Side-chain swaps in a minibinder against 3-dehydroquinate dehydratase

The target is bacterial 3-dehydroquinate dehydratase, with the sequence: MAKRILMVNGPNLNLLGTREPGIYGARRLDWIVAQVREQARVLGYELDAFQSNGEGDLVTRIGSSAGRYAGIVLNPAAYTHTSIALRDAIKAVGVPCVEVHLSNIHAREPFRQQSMTAGACIGIVGGFGWRSYVLALEGLVGWIESDAKPAKAPAGRRKPGRKAAPRVRKERT

The starting minibinder has the sequence: SELEELVAEKFGKLIDRAMDLSEILIYKGLKKLAEELQKIMEEMAKDSEKDYETEEEFEKVIEEYEELVEEIKEEEEDQ

Computed backbone of the complex, before any changes:
């Protein structure tokens, strides 16, 4: 198993902490990355961090993570609410992903309460400021390592398709 | 200094407003306008770290940025 975690941050998160005070908190992104990297090291993992304002860059970085990373911590920022492309990239790459937010998006405007990407992730952490990233890392690593014990798929790996009773209209011969 | 605190406060508030507007632009699919605003925010972040000699010098800079952000906001509202 690769001992690397990829931390991906979407639009404008590179500007965190450039102003006082308010909605997005006072910590700069590089400080947050340092906290996550230190906790990853304690857990036995290296951390790579990536930020882009471009949807395509985010999609490409996630899509190229297979075989390189054991897991992804993703803050999609504004693309949370719109990006089917990110959702599809997360599903296709098959690397476990935790979605993270600084705020509780369910306490914000209605358009912010839907996540297009969360359904592709193994979990979501939000509302704890910068600590949401550390918590997301902890959850991700715990999931990766405990998942080594088999979790049973719902029985029915082969649900016998029960056939609907045929509705027959037959003509003679 | 008092000027440094004023610079940090005013740029901080304007960048916060611009970040909120950028999220709306992305949500609406206004990609070119979102990219323009992102570039402006990066320039604001750089200028927020400059040493200004006078409040008048600073106010000229911040007023220019306020106008740029407002123009983008008005264009968003026309969509």
């Amino acid at each position: 198993m690769a001992k690397r975690i990829l931390m991906v941050n979407g639009p404008n998160l590179n500007l965190l902490g450039t102003r006082e005070p308010g909605i997005y908190g006072a910590r700069r992104l590089d400080w947050i990355v340092a906290q996550v990297r230190e906790q990853a090291r304690v857990l036995g993992y290296e951390l790579d961090a990536f930020q882009s304002n471009g949807e395509g860059d985010l999609v490409t970085r996630i899509g190229s993570s297979a075989g390189r990373y054991a897991g992804i911590v993703l803050n999609p920022a504004a693309y949370t609410h719109t990006s089917i492309a990110l959702r599809d990239a997360i599903k296709a790459v098959g690397v476990p992903c935790v979605e993270v937010h600084l705020s509780n998006i369910h306490a914000r405007e209605p358009f912010r309460q839907q996540s297009m990407t969360a359904g592709a992730c193994i979990g979501i952490v939000g509302g704890f400021g910068w600590r949401s990233y550390v918590l997301a890392l902890e959850g991700l690593v715990g999931w990766i390592e405990s998942d080594a014990k088999p979790a049973k798929a719902p029985a029915g790996r082969r649900k016998p398709g029960r056939k609907a009773a045929p509705r027959v209209r037959k003509e003679r011969t | 200094s008092e000027l440094e605190e004023l610079v940090a406060e005013k740029f901080g508030k304007l960048i916060d407003r611009a970040m909120d507007l950028s999220e709306i632009l992305i949500y609406k699919g206004l990609k070119k306008l979102a990219e323009e605003l992102q570039k402006i925010m990066e320039e604001m972040a750089k200028d927020s770290e400059k040493d200004y000699e006078t409040e008048e010098e600073f106010e000229k800079v911040i007023e220019e940025y306020e106008e740029l952000v407002e123009e983008i906001k008005e264009e968003e509202e026309d969509q």

All structures and binding outcomes described here are computed predictions rather than measurements.

The first trial, Met41→Lys, replaces a residue in the binder's second helix that rests against target Leu15. Upon this swap, the complex is predicted to form far less readily, and the starting design remains the parent sequence. No reliable placement emerges for the variant, plausibly because a charged amine is poorly tolerated beside a hydrophobic leucine.

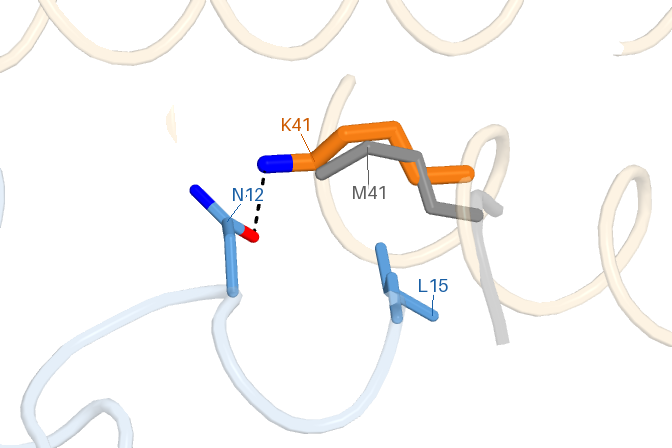
Met41→Lys near target Asn12 and Leu15, with the old side chain in gray, the new one in orange and target residues in blue. Dashes in these pictures mark polar contacts in a single prediction; the description keeps to bonds found in a majority of the models.

Asp16→Glu lengthens an acid in the binder's first helix that lies against target Arg19 and forms a salt bridge with it. Predicted binding by the variant surpasses that of the parent sequence, and the swap is carried forward. Glu16 holds no persistent contact with the target, so the contacts do not explain the gain.

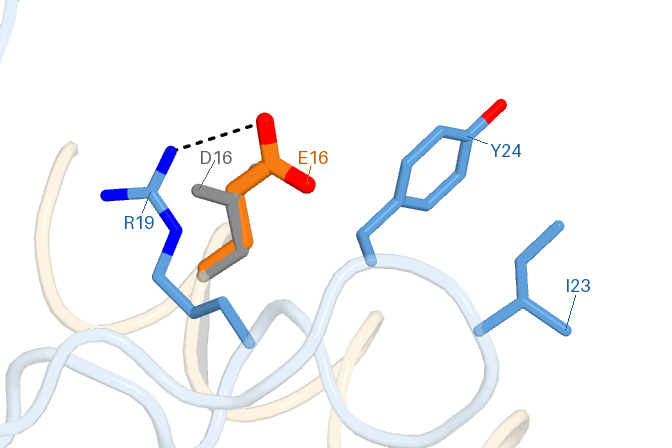
Asp16→Glu with target Arg19, Ile23 and Tyr24.

Ser22→Arg/Glu23→Phe alters neighbors in the first helix. Ser22 hydrogen-bonds to target Asn12, while Glu23 lies against target Ala78 and Arg112 and pairs with the charges of Arg108 and Arg112. When these swaps are modeled, the complex is greatly destabilized, and both are dropped. The binder's position becomes uncertain. Removing an acid and adding a base near target arginines is probably unfavorable, as may be the added bulk, but the swaps cannot be judged separately.

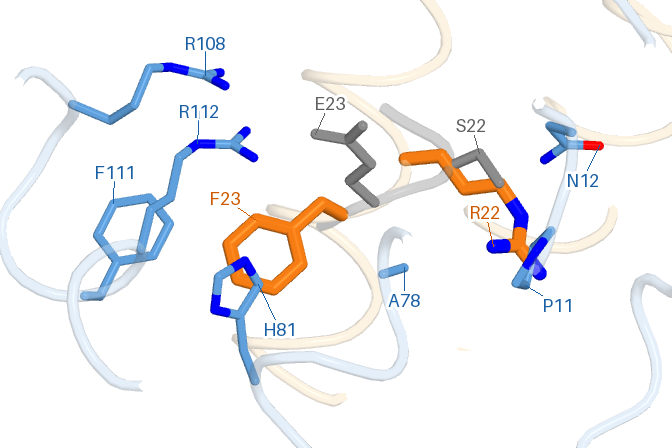
Ser22→Arg/Glu23→Phe with target Asn12, Ala78, Arg108 and Arg112 among the surrounding residues.

Glu23→Asp/Gln38→Asp shortens that same arginine-paired acid and replaces a second-helix glutamine that touches target Asn53. With these swaps, the complex is expected to form about as readily as before, and the parent sequence stands. Asp23 gives up the bridge to target Arg108 but retains Ala78 and the bridge to Arg112, while Asp38 hydrogen-bonds to target Asn53. Each apparently preserves enough of the old residue's role.

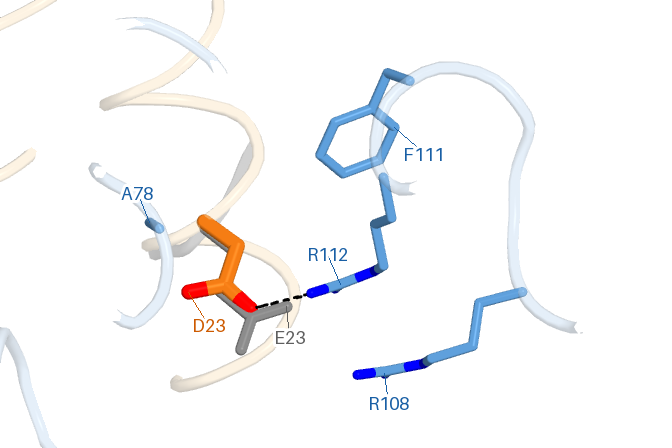
Glu23→Asp with target Ala78, Arg108, Phe111 and Arg112.

Glu49→Gly removes a second-helix side chain that forms a salt bridge with target Arg28. Computed binding trails that of the parent sequence by a wide margin, and glutamate is retained. The variant cannot be placed with confidence. Glycine both eliminates the charge pair and tends to weaken helices, and either effect could be responsible.

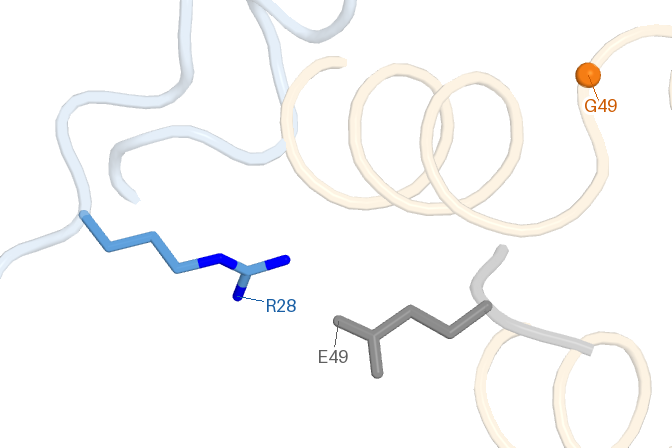
Glu49→Gly, laid onto the earlier design's pose, with target Arg28.

Ile26→Phe/Tyr27→Leu acts near the end of the first helix, where Ile26 sits against target Pro11, Ala78 and Tyr79, and Tyr27 against target His81, Thr82 and Phe111. In the model, the complex is strongly destabilized, and neither swap is kept. Phe26 meets the same partners as isoleucine, and binder Asp20 gains a backbone hydrogen bond with target Arg112, but Leu27 reaches only target Phe111. Losing the broad ring at position 27 is a likely cause, although crowding by Phe26 may contribute.

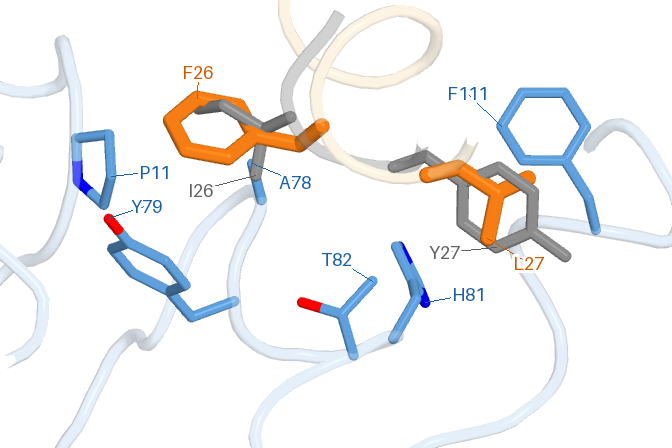
Ile26→Phe/Tyr27→Leu with target Pro11, Ala78, Tyr79, His81, Thr82 and Phe111.

Met19→Val/Glu23→Asp replaces a first-helix methionine that touches target Asn12 and again shortens the acid paired with target Arg108 and Arg112. Upon these swaps, the complex is predicted to form more readily, and both enter the parent sequence. Val19 contacts target Arg19 as well as Asn12, while Asp23 keeps target Ala78 and the Arg112 bridge, though not Arg108. The compact valine may fit more snugly, but it is never tested alone, so the gain belongs to the pair.

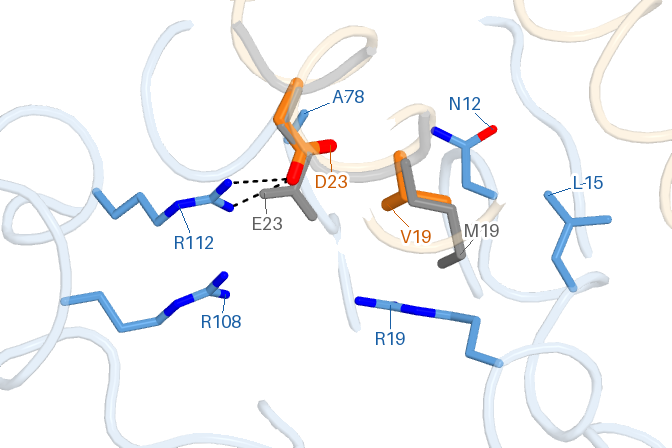
Met19→Val/Glu23→Asp with target Asn12, Leu15, Arg19, Ala78, Arg108 and Arg112.

Tyr27→Phe takes the hydroxyl off the binder ring that lies against target His81, Thr82 and Phe111. Predicted binding resembles that of the parent sequence, which keeps its tyrosine. Phe27 touches the same residues, suggesting that the ring does the work and the hydroxyl adds little.

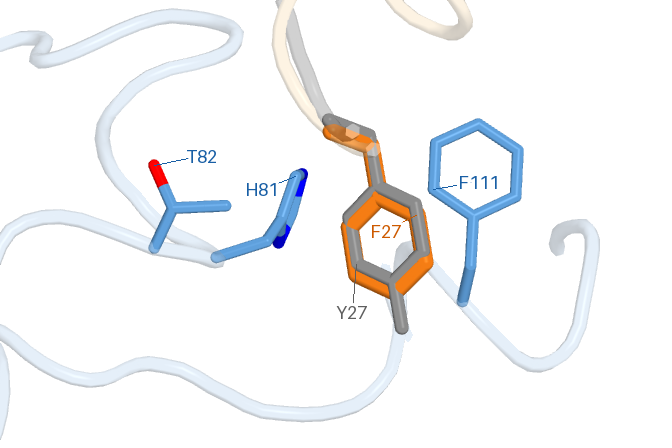
Tyr27→Phe with target His81, Thr82 and Phe111.

Ile15→Leu shifts the branch point of a first-helix side chain resting on target Arg19. When it is modeled, the complex is essentially unaffected, and the swap is not adopted. Leu15 touches target Thr18 as well as Arg19, while binder Glu16 comes close to the like-charged target Glu20. Added packing and repulsion may cancel, or both may simply be minor.

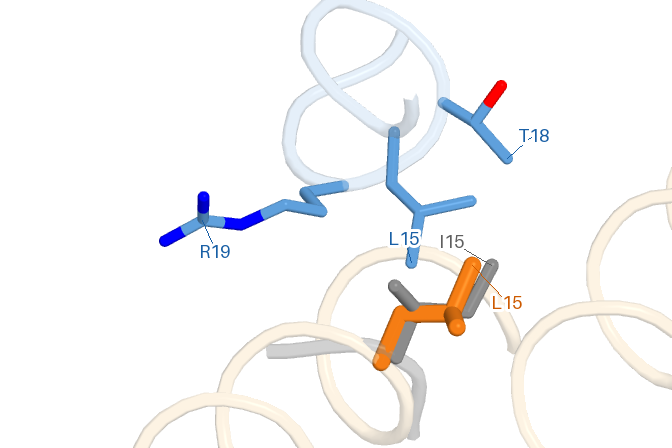
Ile15→Leu with target Leu15, Thr18 and Arg19.

Leu30→Asn makes a binder loop residue polar at a position with no lasting target contact. The complex is predicted to form about as readily, leaving the parent sequence unchanged. Asn30 also stays clear of the target, which probably explains the tolerance. A salt bridge appears between binder Lys31 and target Glu55, without evident benefit.

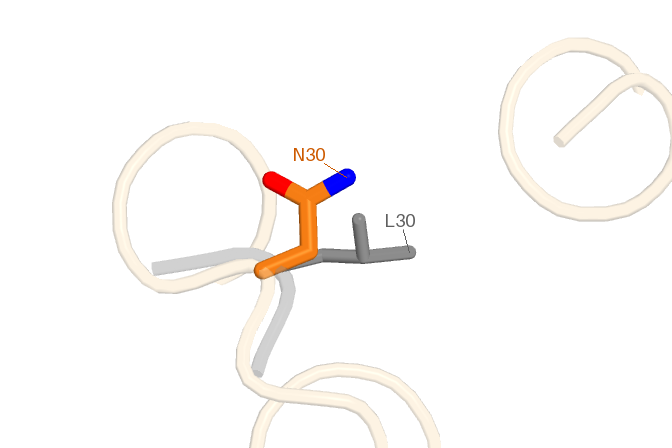
Leu30→Asn, with no target residue close enough to be drawn.

Tyr27→Ser/Gln38→Ser shrinks both the ring against target His81, Thr82 and Phe111 and the amide against target Asn53. Modeled binding falls far behind that of the parent sequence, and the swaps are discarded. Ser27 retains only target Phe111, Ser38 merely grazes target Asn53, and binder Ala8 loses contact with target Pro21. The result again suggests a need for a ring at position 27, though that position is not changed in isolation.

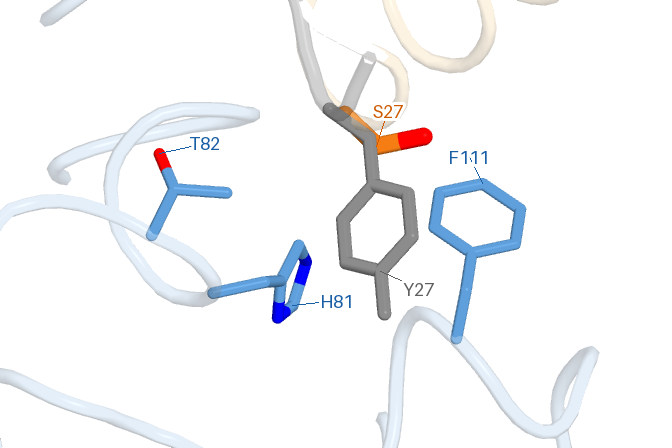
Tyr27→Ser with target His81, Thr82 and Phe111.

Met41→Ala trims the side chain resting on target Leu15 to a methyl group. When this swap is modeled, the complex is stabilized, and Ala41 joins the parent sequence. Alanine only brushes target Leu15, but binder Ile15 now meets target Thr18, binder Lys31 pairs with target Glu55, and binder Glu42 hydrogen-bonds to target Asn14. Binder Ala8 loses target Pro21, and binder Asp20 loses a bridge to target Arg108. A small, uncharged residue may let the binder settle differently against the target, which would also fit the poor result with the long, charged lysine.

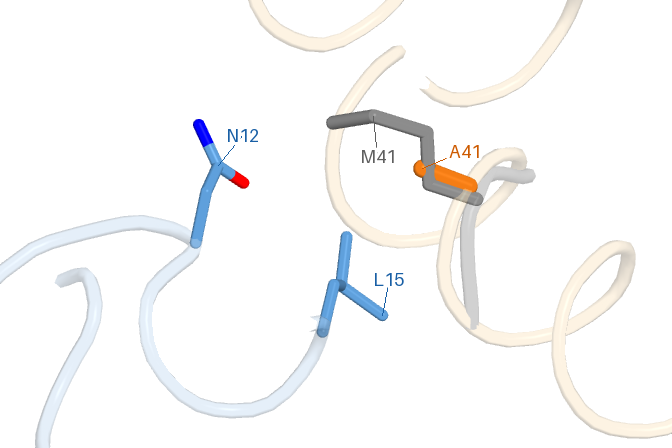
Met41→Ala with target Asn12 and Leu15.

Ile26→Trp/Ala41→Lys enlarges both the residue against target Pro11, Ala78 and Tyr79 and the alanine beside target Leu15. Upon these swaps, the complex is expected to form much less readily, and both are rejected. No dependable binding arrangement is found. Lys41 was already damaging on its own and could account for this, so crowding by tryptophan is plausible but unproven.

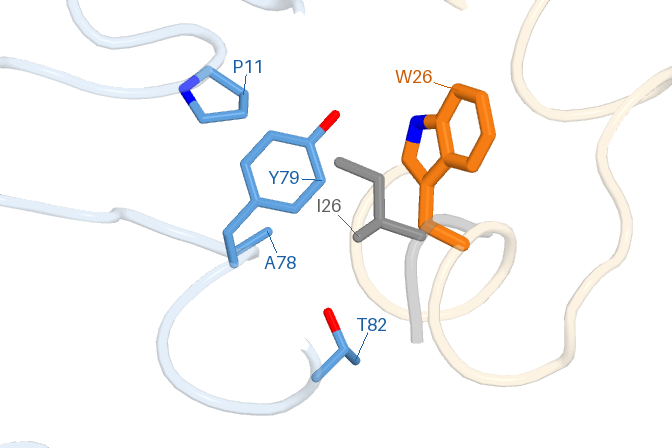
Ile26→Trp with target Pro11, Ala78, Tyr79 and Thr82.

Asp20→Tyr replaces a first-helix acid that forms a salt bridge with target Arg112. Computed binding is comparable to that of the parent sequence, and aspartate stays. Tyr20 only skims target Glu109 and Arg112. The lost bridge seems dispensable, perhaps because binder Asp23 already pairs with the same arginine.

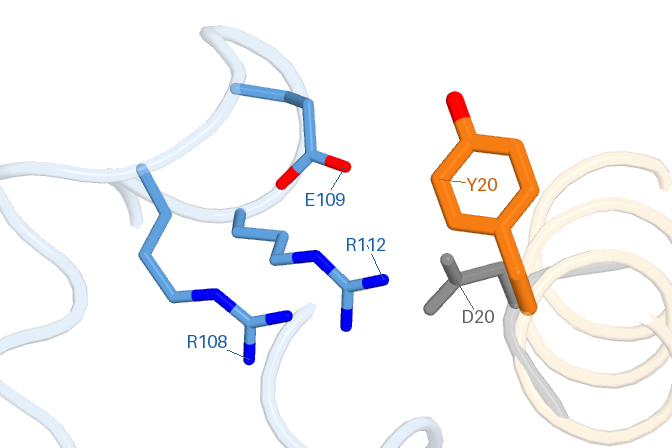
Asp20→Tyr with target Arg108, Glu109 and Arg112.

Ala8→Val enlarges a first-helix residue that has no regular target contact in the parent sequence. The modeled complex is practically unaffected, and the swap is set aside. Valine finds no consistent partner either, so this position probably lies outside the working interface.

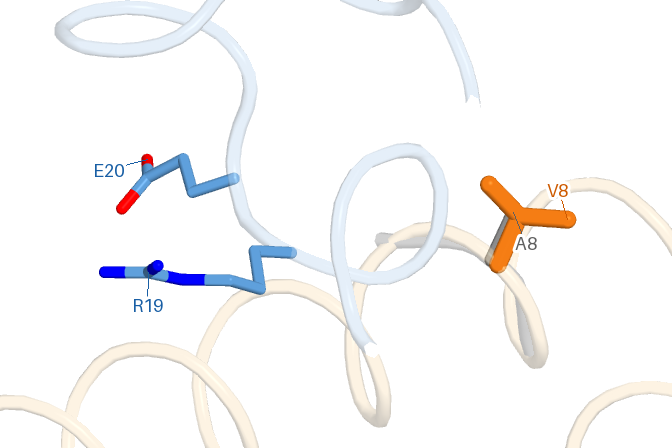
Ala8→Val with target Arg19 and Glu20.

Glu16→Asp restores the starting residue where the binder's glutamate now lightly touches target Ile23 and Tyr24. The complex is predicted to form about as readily, and Glu16 remains. Asp16 contacts target Arg19 and Glu20 and regains its bridge to Arg19, with which binder Asp20 also pairs. These bridges bring no clear benefit, and the earlier advantage of glutamate apparently depends on the surrounding sequence.

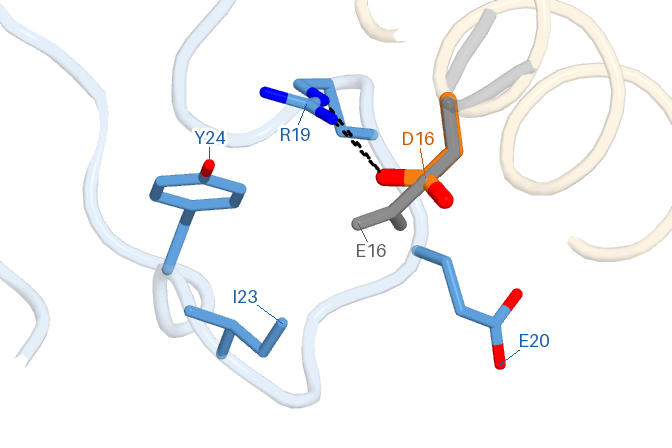
Glu16→Asp with target Arg19, Glu20, Ile23 and Tyr24.

Asp23→Phe/Ile26→Met replaces the acid that touches target Ala78 and pairs with Arg112, together with the isoleucine against target Pro11, Ala78 and Tyr79. Predicted binding lags far behind that of the parent sequence, and neither swap is retained. The model cannot settle on a placement. Both variants carrying Phe23 fare badly, suggesting that a ring cannot stand in for the acid, although each includes another swap.

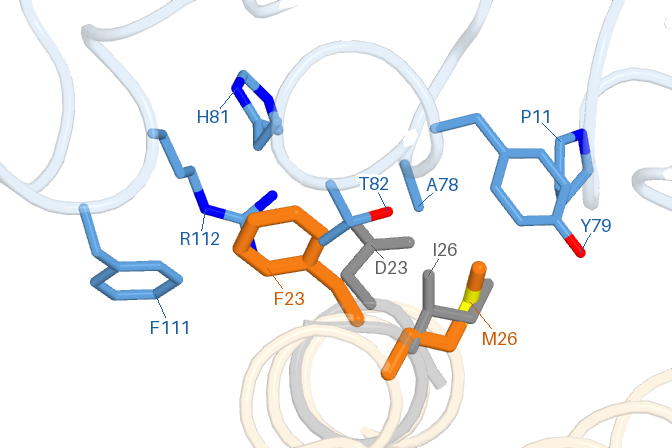
Asp23→Phe/Ile26→Met with target Pro11, Ala78, Tyr79 and Arg112 among the surrounding residues.

Glu16→Gln/Lys31→Arg neutralizes the acid that grazes target Ile23 and Tyr24 and exchanges the second-helix base paired with target Glu55. When these swaps are modeled, the complex is little changed, and the parent sequence is kept. Gln16 lies against target Arg19 and Tyr24, and Arg31 preserves the salt bridge. Position 16 appears not to need a charge, and either base seems to serve at position 31.

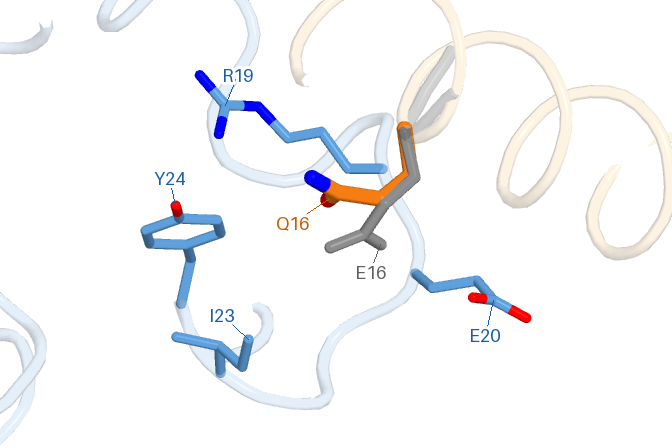
Glu16→Gln with target Arg19, Glu20, Ile23 and Tyr24.

The best design overall carries Asp16→Glu/Met19→Val/Glu23→Asp/Met41→Ala. It has a confidently modeled interface and is predicted to bind far better than the starting design. Its sequence is: SELEELVAEKFGKLIERAVDLSDILIYKGLKKLAEELQKIAEEMAKDSEKDYETEEEFEKVIEEYEELVEEIKEEEEDQ

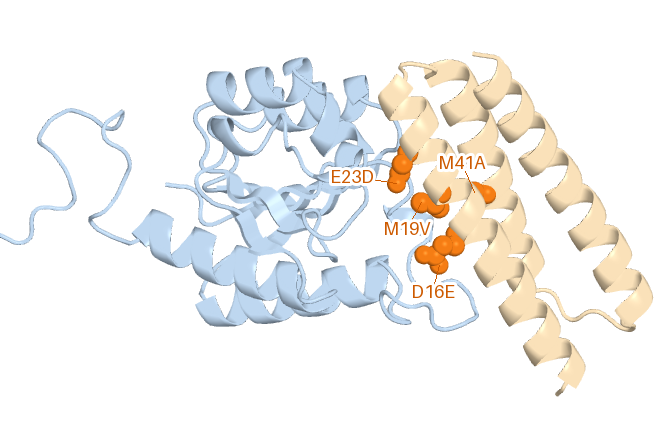
The final complex, with the target in pale blue, the binder in pale orange and side chains that differ from the start as orange spheres.

The predictions favor a binder whose first helix presents an acid at position 23 to target Arg112, isoleucine at 26 to target Pro11, Ala78 and Tyr79, and an aromatic ring at 27 to target Thr82 and Phe111. Around these, binder Ser22 and Val19 meet target Asn12, and binder Ile24 adds packing against target Phe111. On the second helix, they favor a small, uncharged residue at 41 beside target Leu15 and retention of Glu49 opposite target Arg28, while binder Gln38 and Glu42 supply polar partners for target Asn53 and Asn14. Binder positions 8, 15, 16, 20, 30 and 31 tolerate the alternatives tried in the later designs, and an extra salt bridge does not by itself improve predicted binding. The clearest choices to avoid are lysine at 41 and glycine at 49. On the evidence of paired swaps alone, the predictions also disfavor arginine at 22, phenylalanine at 23, replacing the isoleucine at 26, and losing the ring at 27.